Interviewer: The target is a putative secreted protein from Flavobacteriales, possibly just one domain of it: MAKNMLRYKLMREENEEYLDAANNNDLVEVADALGDMLYILCGTIIEHGLQHKIEEVFDEIQRSNMSKLGANGQPIYREDGKVLKGPNYFKPNIEAILEK

The starting minibinder is: MSEEEKDLASMMRAAAKALRIAAPGMPPEELREPIRAVLEIVMFAFAHQLGITDPKEIEEFYELVEETVDEMIEEFKKEDQ

A model of the two together, with the target as the first chain:
């Protein structure tokens, strides 16, 4: 529990720093925040013991994301730009990857 | 490869693939330097989280970064064919 809260706190703090930098048009601080986010993400992957499987997990997530495409092979967009789930969408099967 | 190197390679390969997807249409060779930069961050985060400070191990991780960059660029080129 304590380590999950630490990982969450690190992510939250860095996300807040990103938003402040972006709202101030401070590209140097945006770059710094994005680099720190990547560092924190990698550490969180390792904290959960996912480092050996993360490539396979990413591939499955990407396969699922590509299944959001509509019948014509193109994304379906909501008015705010969010990609909607097309008729052939399937959820990623992460459990199978982790059981290997 | 050691189990640590296998774990680091898994993280680096995922990061490289994410960069490729985020930059659609960019030729693979143009991704080389951005990928190298990100993979070095992954390597530093990996070493930090695991408490790895031995200079010889860090040098081996740098070699793995370069190998992984070359492998991913070649893999991306083949996918474009």
């Amino acid at each position: 529990m304590a380590k999950n809260m630490l990982r969450y706190k690190l992510m939250r703090e860095e996300n807040e720093e990103y938003l402040d930098a972006a709202n101030n048009n401070d590209l140097v601080e945006v770059a710094d925040a994005l680099g720190d986010m990547l560092y924190i993400l990698c550490g969180t992957i390792i904290e959960h013991g996912l480092q050996h499987k993360i490539e396979e997990v990413f591939d499955e997530i990407q396969r699922s994301n590509m299944s959001k495409l509509g019948a014509n092979g193109q994304p379906i967009y909501r008015e705010d730009g969010k990609v909607l789930k097309g008729p052939n969408y399937f959820k990623p099967n992460i459990e199978a990857i982790l059981e290997k | 490869m050691s189990e640590e190197e296998k774990d680091l390679a898994s993280m680096m390969r995922a990061a490289a693939k994410a960069l490729r997807i985020a930059a659609p249409g960019m030729p693979p060779e143009e991704l080389r330097e951005p990928i190298r930069a990100v993979l070095e961050i992954v390597m530093f985060a990996f070493a930090h989280q695991l408490g790895i400070t031995d200079p010889k191990e860090i040098e081996e991780f740098y070699e793995l970064v370069e190998e992984t960059v070359d492998e991913m660029i070649e893999e991306f080129k083949k996918e474009d064919q």

What does the site look like?

Designer: It is mostly helical. The target offers nonpolar Leu38, Cys42, Ile45, Ile46 and Ile54, aromatic Tyr39 and Phe58, and acidic Glu47, Glu55 and Asp59, with Gln51 and His52 in a loop. All the structures and binding changes here are computed, not measured. The starting binder, our first incumbent, has no reliable placement on the target.

Interviewer: Round one is I21S/F46Y, in the binder's first and second helices, where neither old residue has a known contact. Would it bind better or worse?

Designer: Worse, by the prediction, and it remains unplaced. Both mutations add a hydroxyl to a nonpolar position, which may be unwelcome.

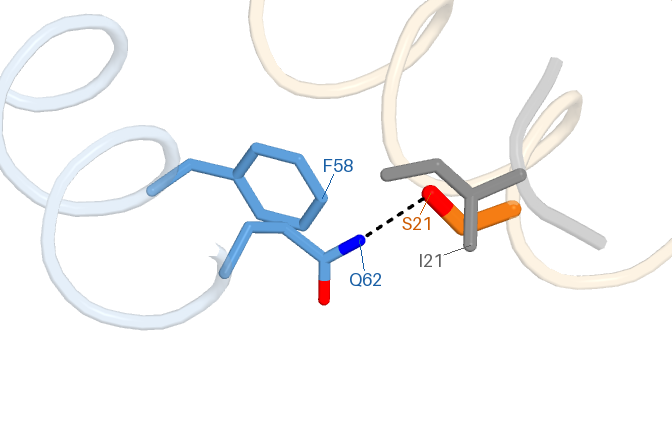
I21S near target Phe58 and Gln62, with the old side chain gray, the new one orange and target residues blue. Dashes in these pictures mark polar contacts in a single prediction; the description keeps to bonds found in a majority of the models.

Interviewer: Back on the starting binder, could I21N/A45V, in the same helices and also without known contacts, cost it some grip?

Designer: Yes, the predicted grip loosens. With no dependable pose, I cannot separate the polar asparagine from the bulkier valine.

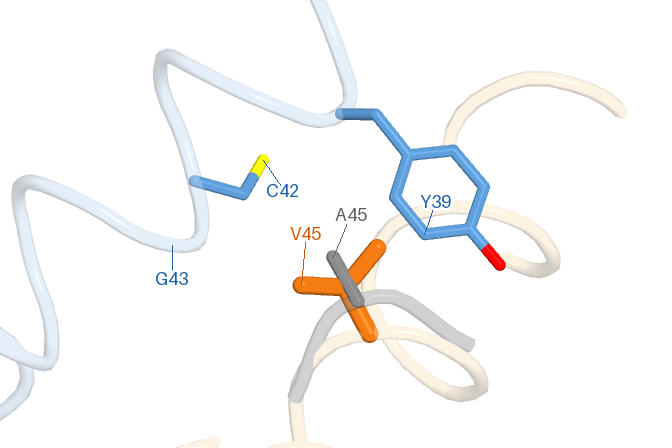
A45V near target Tyr39, Cys42 and Gly43.

Interviewer: P24K/V38L/L39V changes a loop proline and neighbors in the second helix, none with an assigned partner. What is the expected affinity change?

Designer: None to speak of. The helix swaps are conservative, no clear pose appears, and the incumbent stays.

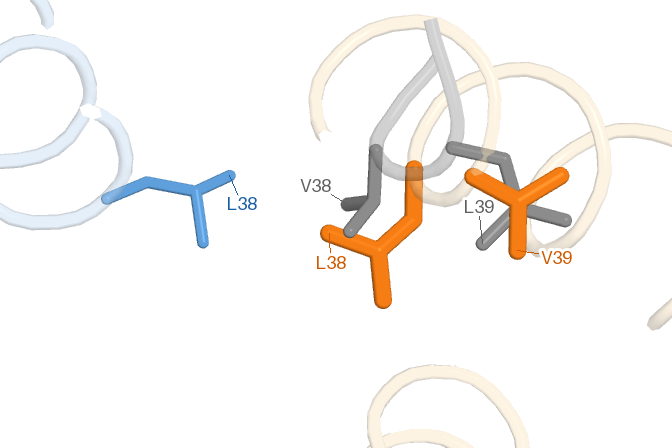
V38L/L39V near the target's Leu38.

Interviewer: I21P/Q49A alters the first and second helices, again with no contacts to go on. Does it improve recognition?

Designer: No, predicted recognition worsens, and the pose is still uncertain. Proline may disrupt the first helix, though losing the glutamine could also matter.

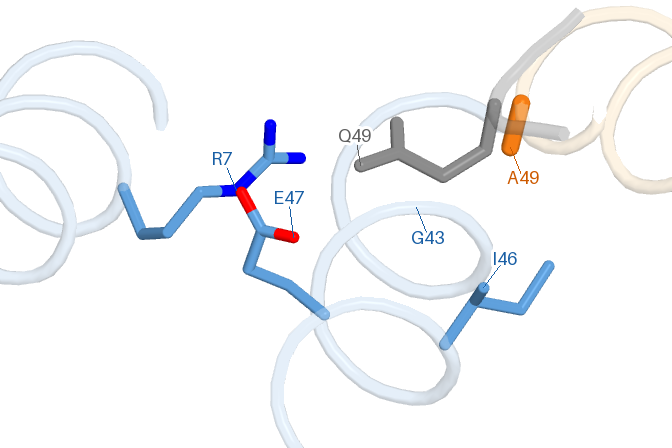
Q49A near target Arg7, Gly43, Ile46 and Glu47.

Interviewer: In A14T/L50F, the first helix's Ala14 and the second's Leu50 have no established partners. Where does it land against the incumbent?

Designer: On par, computationally, so it is not kept. Neither the added hydroxyl nor the ring brings a settled pose.

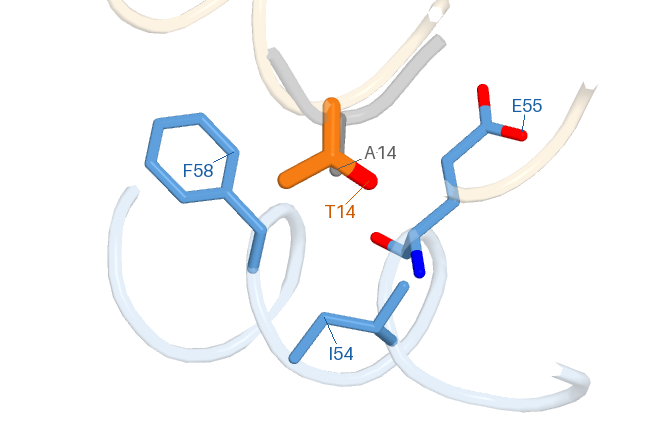
A14T near target Ile54, Glu55 and Phe58.

Interviewer: A14E/A45G replaces an alanine in each of those helices, neither with a known contact. Better or worse binding?

Designer: Worse, apparently, in the model, which still cannot place it. Glutamate may suit this partly acidic site poorly, and glycine tends to destabilize helices.

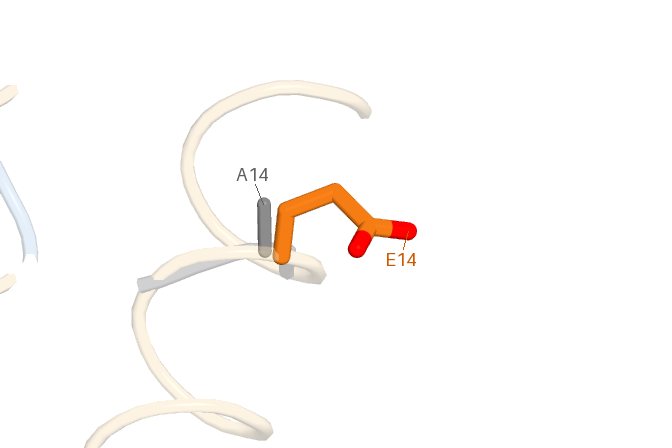
A14E with the old binder laid onto the new pose, and no target residue close enough to draw.

Interviewer: Could R13L/A45M weaken the hold? These first- and second-helix positions also lack defined contacts.

Designer: Yes, the computed hold weakens, with no firm pose. Losing a positive charge might hurt. Valine, glycine and methionine at binder position 45 have now all fared worse, though always alongside another mutation.

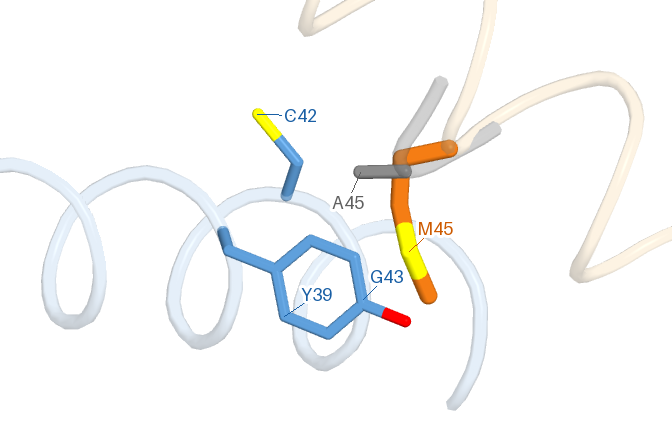
A45M near target Tyr39, Cys42 and Gly43.

Interviewer: I21V/F61L trims side chains in the first and third helices, their partners unknown. What affinity change is expected?

Designer: Essentially none. The binder stays unplaced and the starting sequence stands. Unlike the earlier replacements for binder Ile21, valine stays close to its shape and chemistry, which may be why it is tolerated.

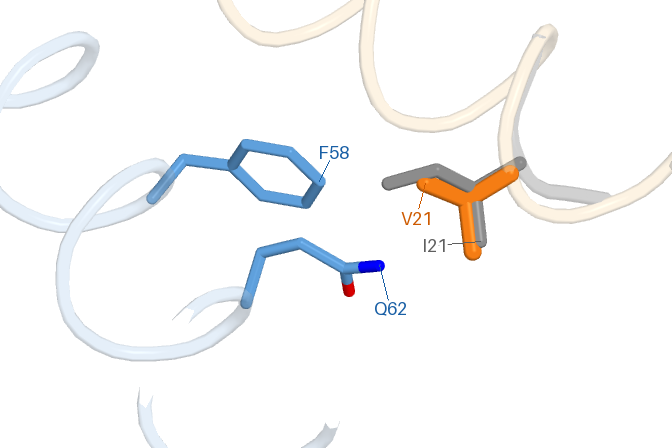
I21V near target Phe58 and Gln62.

Interviewer: S10T/A14F/E63R changes small residues in the first helix and a charge in the third, none with known contacts. Does recognition improve?

Designer: Yes, predicted recognition improves, a confident pose appears, and this becomes the incumbent. Binder Phe14 nestles against target Ile45, Ile54, Glu55 and Phe58. Binder Thr10 rests on target His52, while binder Arg63 makes no lasting contact. The ring plausibly anchors the helix by covering a nonpolar patch that alanine, threonine and glutamate could not, but it is not tested alone.

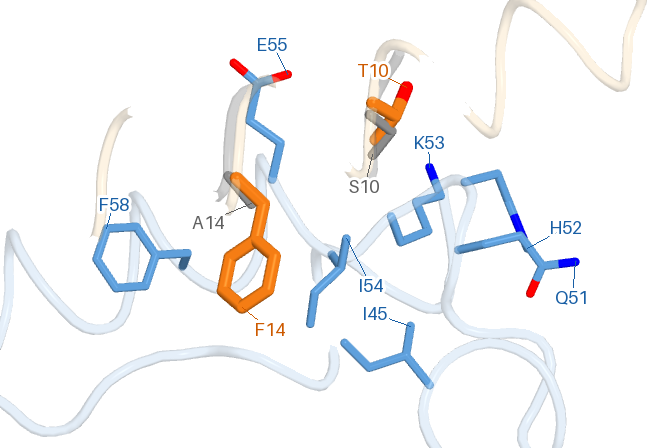
S10T/A14F near target Ile45, His52, Ile54, Glu55 and Phe58.

Interviewer: Next is V38A/F44A, in the second helix. What do the old residues touch?

Designer: Binder Val38 grazes target Leu38, and binder Phe44 has a hydrogen bond, involving backbone, with target Tyr39.

Interviewer: Where does the variant land?

Designer: Above the incumbent in the prediction, so both mutations carry forward. The alanines only brush those same target residues, and the hydrogen bond is gone. The contacts do not explain the gain; perhaps less bulk lets the helix settle.

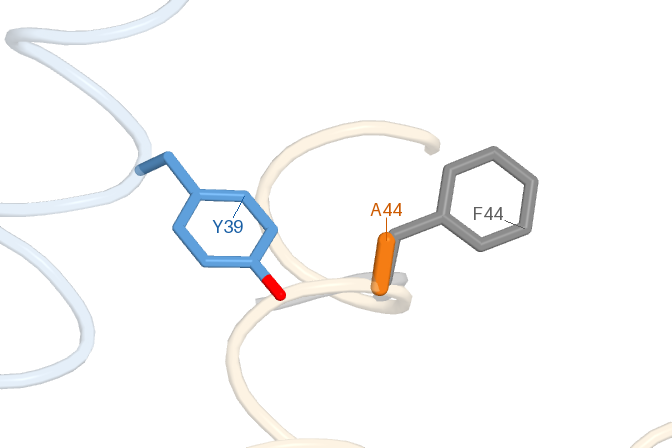
F44A near target Tyr39.

Interviewer: F14I/F46D replaces that first-helix ring by target Phe58 and a second-helix one. What does the latter touch?

Designer: Binder Phe46 lies against target Ile46.

Interviewer: Would binding be better or worse?

Designer: Far worse, as modelled, and the pose is no longer trustworthy. Isoleucine probably covers less of the patch, while aspartate would put a charge against a hydrocarbon side chain. Either could be responsible.

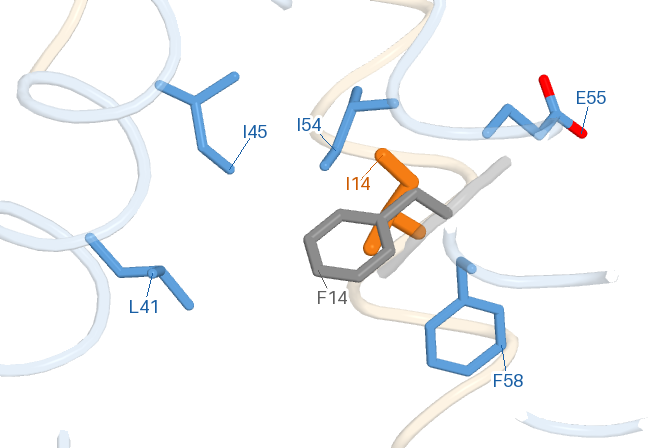
F14I near target Leu41, Ile45, Ile54, Glu55 and Phe58.

Interviewer: And T10R/I21V, both in the first helix?

Designer: Binder Thr10 currently touches target His52 and Glu55, and binder Ile21 leans on target Phe58 and Gln62.

Interviewer: Could the pair cost some grip?

Designer: No, the predicted grip tightens, giving a new incumbent. Binder Arg10 lies along target His52 and hydrogen-bonds to its backbone, while binder Val21 keeps the isoleucine's partners. Arginine's long reach to the loop may be what helps, although the valine could contribute.

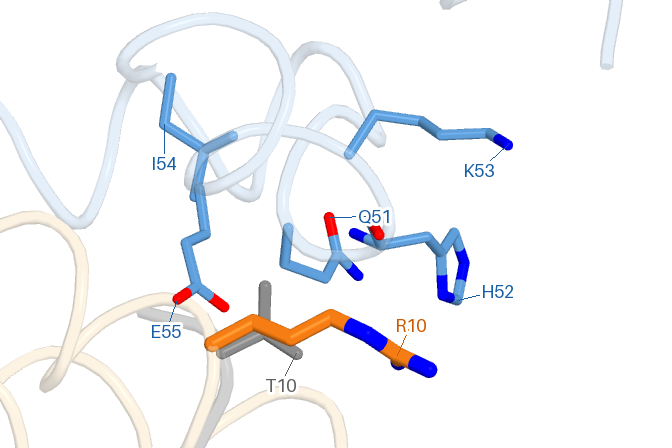
T10R near target Gln51, His52 and Glu55.

Interviewer: A38L/V42Y/Q49Y is all in the second helix. What is there now?

Designer: Binder Ala38 skims target Leu38, and binder Val42 sits on target Cys42. Binder Gln49 meets target Gly43 and Ile46 and hydrogen-bonds to target Glu47.

Interviewer: The expected affinity change?

Designer: A large decrease, with no reliable pose, so the incumbent stays. Every replacement is bigger, and I suspect they crowd a closely fitting helix.

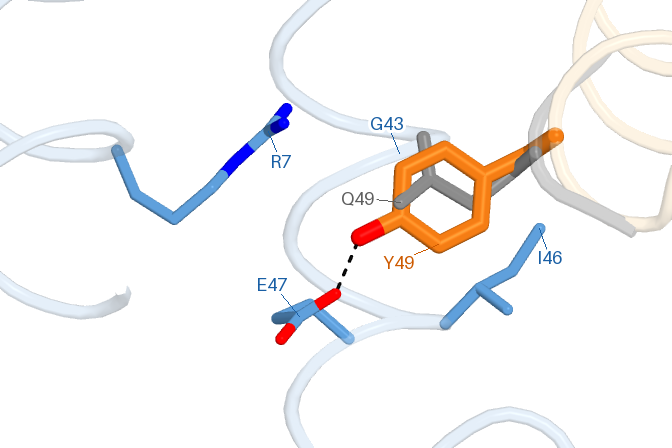
Q49Y near target Arg7, Gly43, Ile46 and Glu47.

Interviewer: V21Q/A38V changes the binder valine on target Phe58 and Gln62, and the alanine skimming target Leu38. Does recognition improve?

Designer: No, predicted recognition worsens sharply. Binder Gln21 hydrogen-bonds to target Gln62 but leaves target Phe58, and binder Val38 presses on target Leu38. The new bond may be poor compensation for lost nonpolar packing, consistent with the serine and asparagine rounds. Restoring the valine may also hurt.

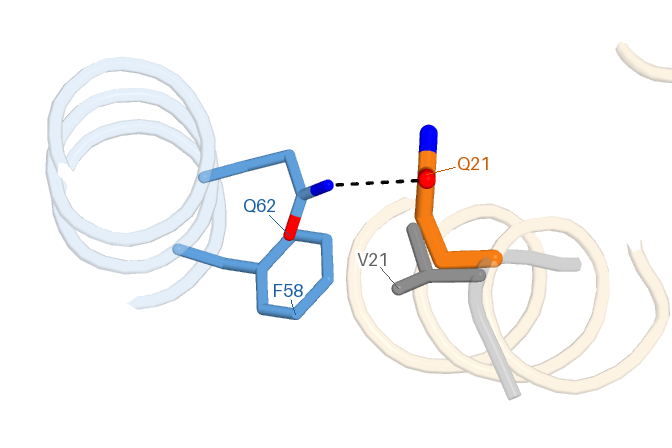
V21Q near target Phe58 and Gln62.

Interviewer: Now R10T/A37G/Q49E. What do the old residues hold?

Designer: Binder Arg10 bonds to the target's His52 backbone. In the second helix, Ala37 has no steady partner, and Gln49 still contacts target Gly43, Ile46 and Glu47.

Interviewer: Where does it land?

Designer: Level with the incumbent in the prediction, and it is not adopted. Binder Thr10 touches target His52 and Glu55 without the hydrogen bond, and binder Gly37 stays out of contact. Binder Glu49 keeps the packing but puts like charge near target Glu47, and binder Leu50 leaves target Ile46. Those apparent losses do not explain a tie, but they suggest the arginine's bond is dispensable.

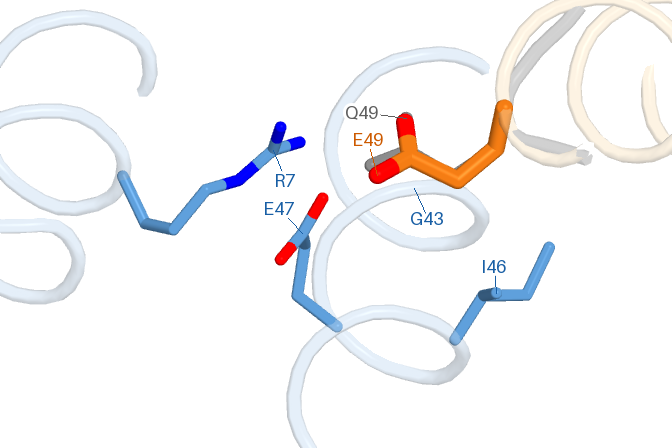
Q49E near target Arg7, Gly43, Ile46 and Glu47.

Interviewer: What about D7E/A44P?

Designer: In the first helix, binder Asp7 rests on target Gln51 and His52. In the second, binder Ala44 just reaches target Tyr39.

Interviewer: Better or worse?

Designer: Much worse, by the prediction, and the placement becomes uncertain. Proline within a helix removes a backbone hydrogen bond and can kink it. That is my main suspect, though the longer glutamate is not cleared.

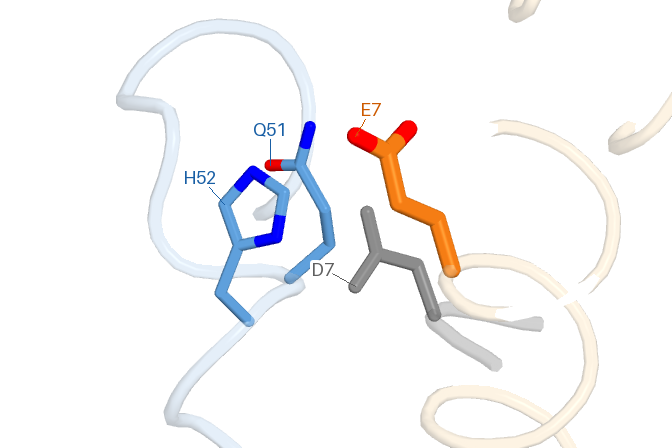
D7E near target Gln51 and His52.

Interviewer: Q49E/Y62E revisits the binder glutamine bonded to target Glu47. What does binder Tyr62 touch?

Designer: Nothing steadily; it is in the third helix.

Interviewer: Could these mutations loosen the grip?

Designer: No, the computed grip tightens, and both are kept. Binder Glu49 again packs against target Gly43 and Ile46 with like charge near target Glu47, and binder Leu50 again loses target Ile46. Binder Glu62 finds no stable partner. The contacts do not account for the gain, so I credit neither mutation alone.

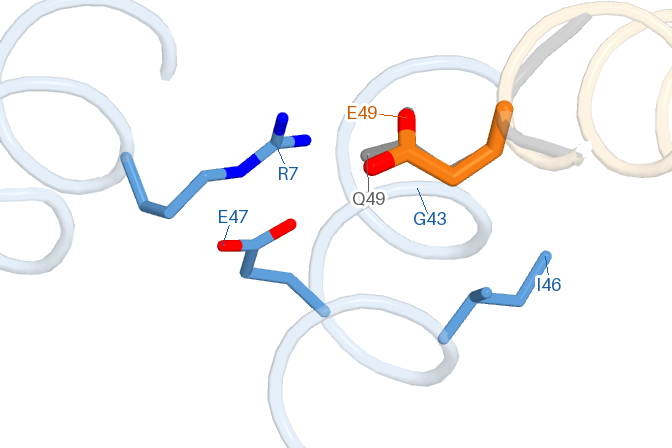
Q49E beside target Arg7, Gly43, Ile46 and Glu47.

Interviewer: Which design is best overall?

Designer: That last one, which carries S10R/A14F/I21V/V38A/F44A/Q49E/Y62E/E63R. It is predicted to bind far better than the start, with a confident interface: MSEEEKDLARMMRFAAKALRVAAPGMPPEELREPIRAALEIVMAAFAHELGITDPKEIEEFERLVEETVDEMIEEFKKEDQ

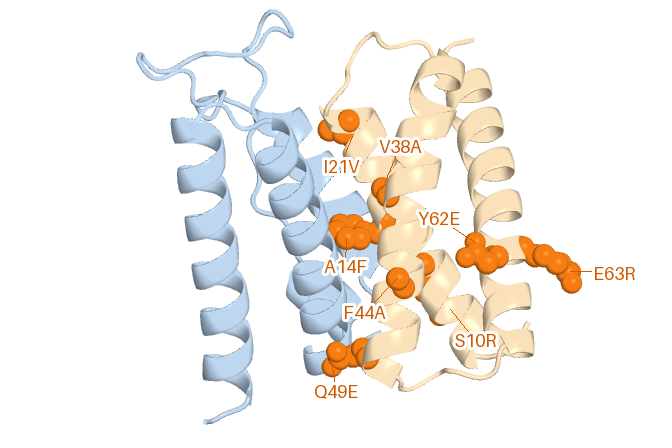
The final complex, with the target pale blue, the binder pale orange and side chains that differ from the start as orange spheres.

Interviewer: So what does this target want from a binder?

Designer: The predictions favor two helices with a nonpolar contact surface and polar edges. On the binder's first helix, that means an aromatic Phe14 against target Ile45, Ile54 and Phe58, supported by Met11 on target Cys42, Ile45 and Ile46. Small Ala18 and nonpolar Val21 cover target Phe58. Binder Arg13 and Lys17 form salt bridges with target Glu55, the lysine also with target Asp59, while binder Asp7 and Arg10 meet the target's His52 loop.

On the second helix, binder Ile41, Val42 and Phe46 supply nonpolar packing against target Leu38, Cys42 and Ile46, respectively. Binder Ala45 and His48 lie on target Tyr39, and glutamine or glutamate is accommodated at binder position 49. Alanine looks suitable at binder positions 38, 44 and 45.

The predictions disfavor polar residues at binder positions 21 and 46, giving up the ring at 14, extra bulk along the second helix's contact face, and proline in either helix. Every round combines mutations, so these preferences are inferences, and whether any design really binds is unknown.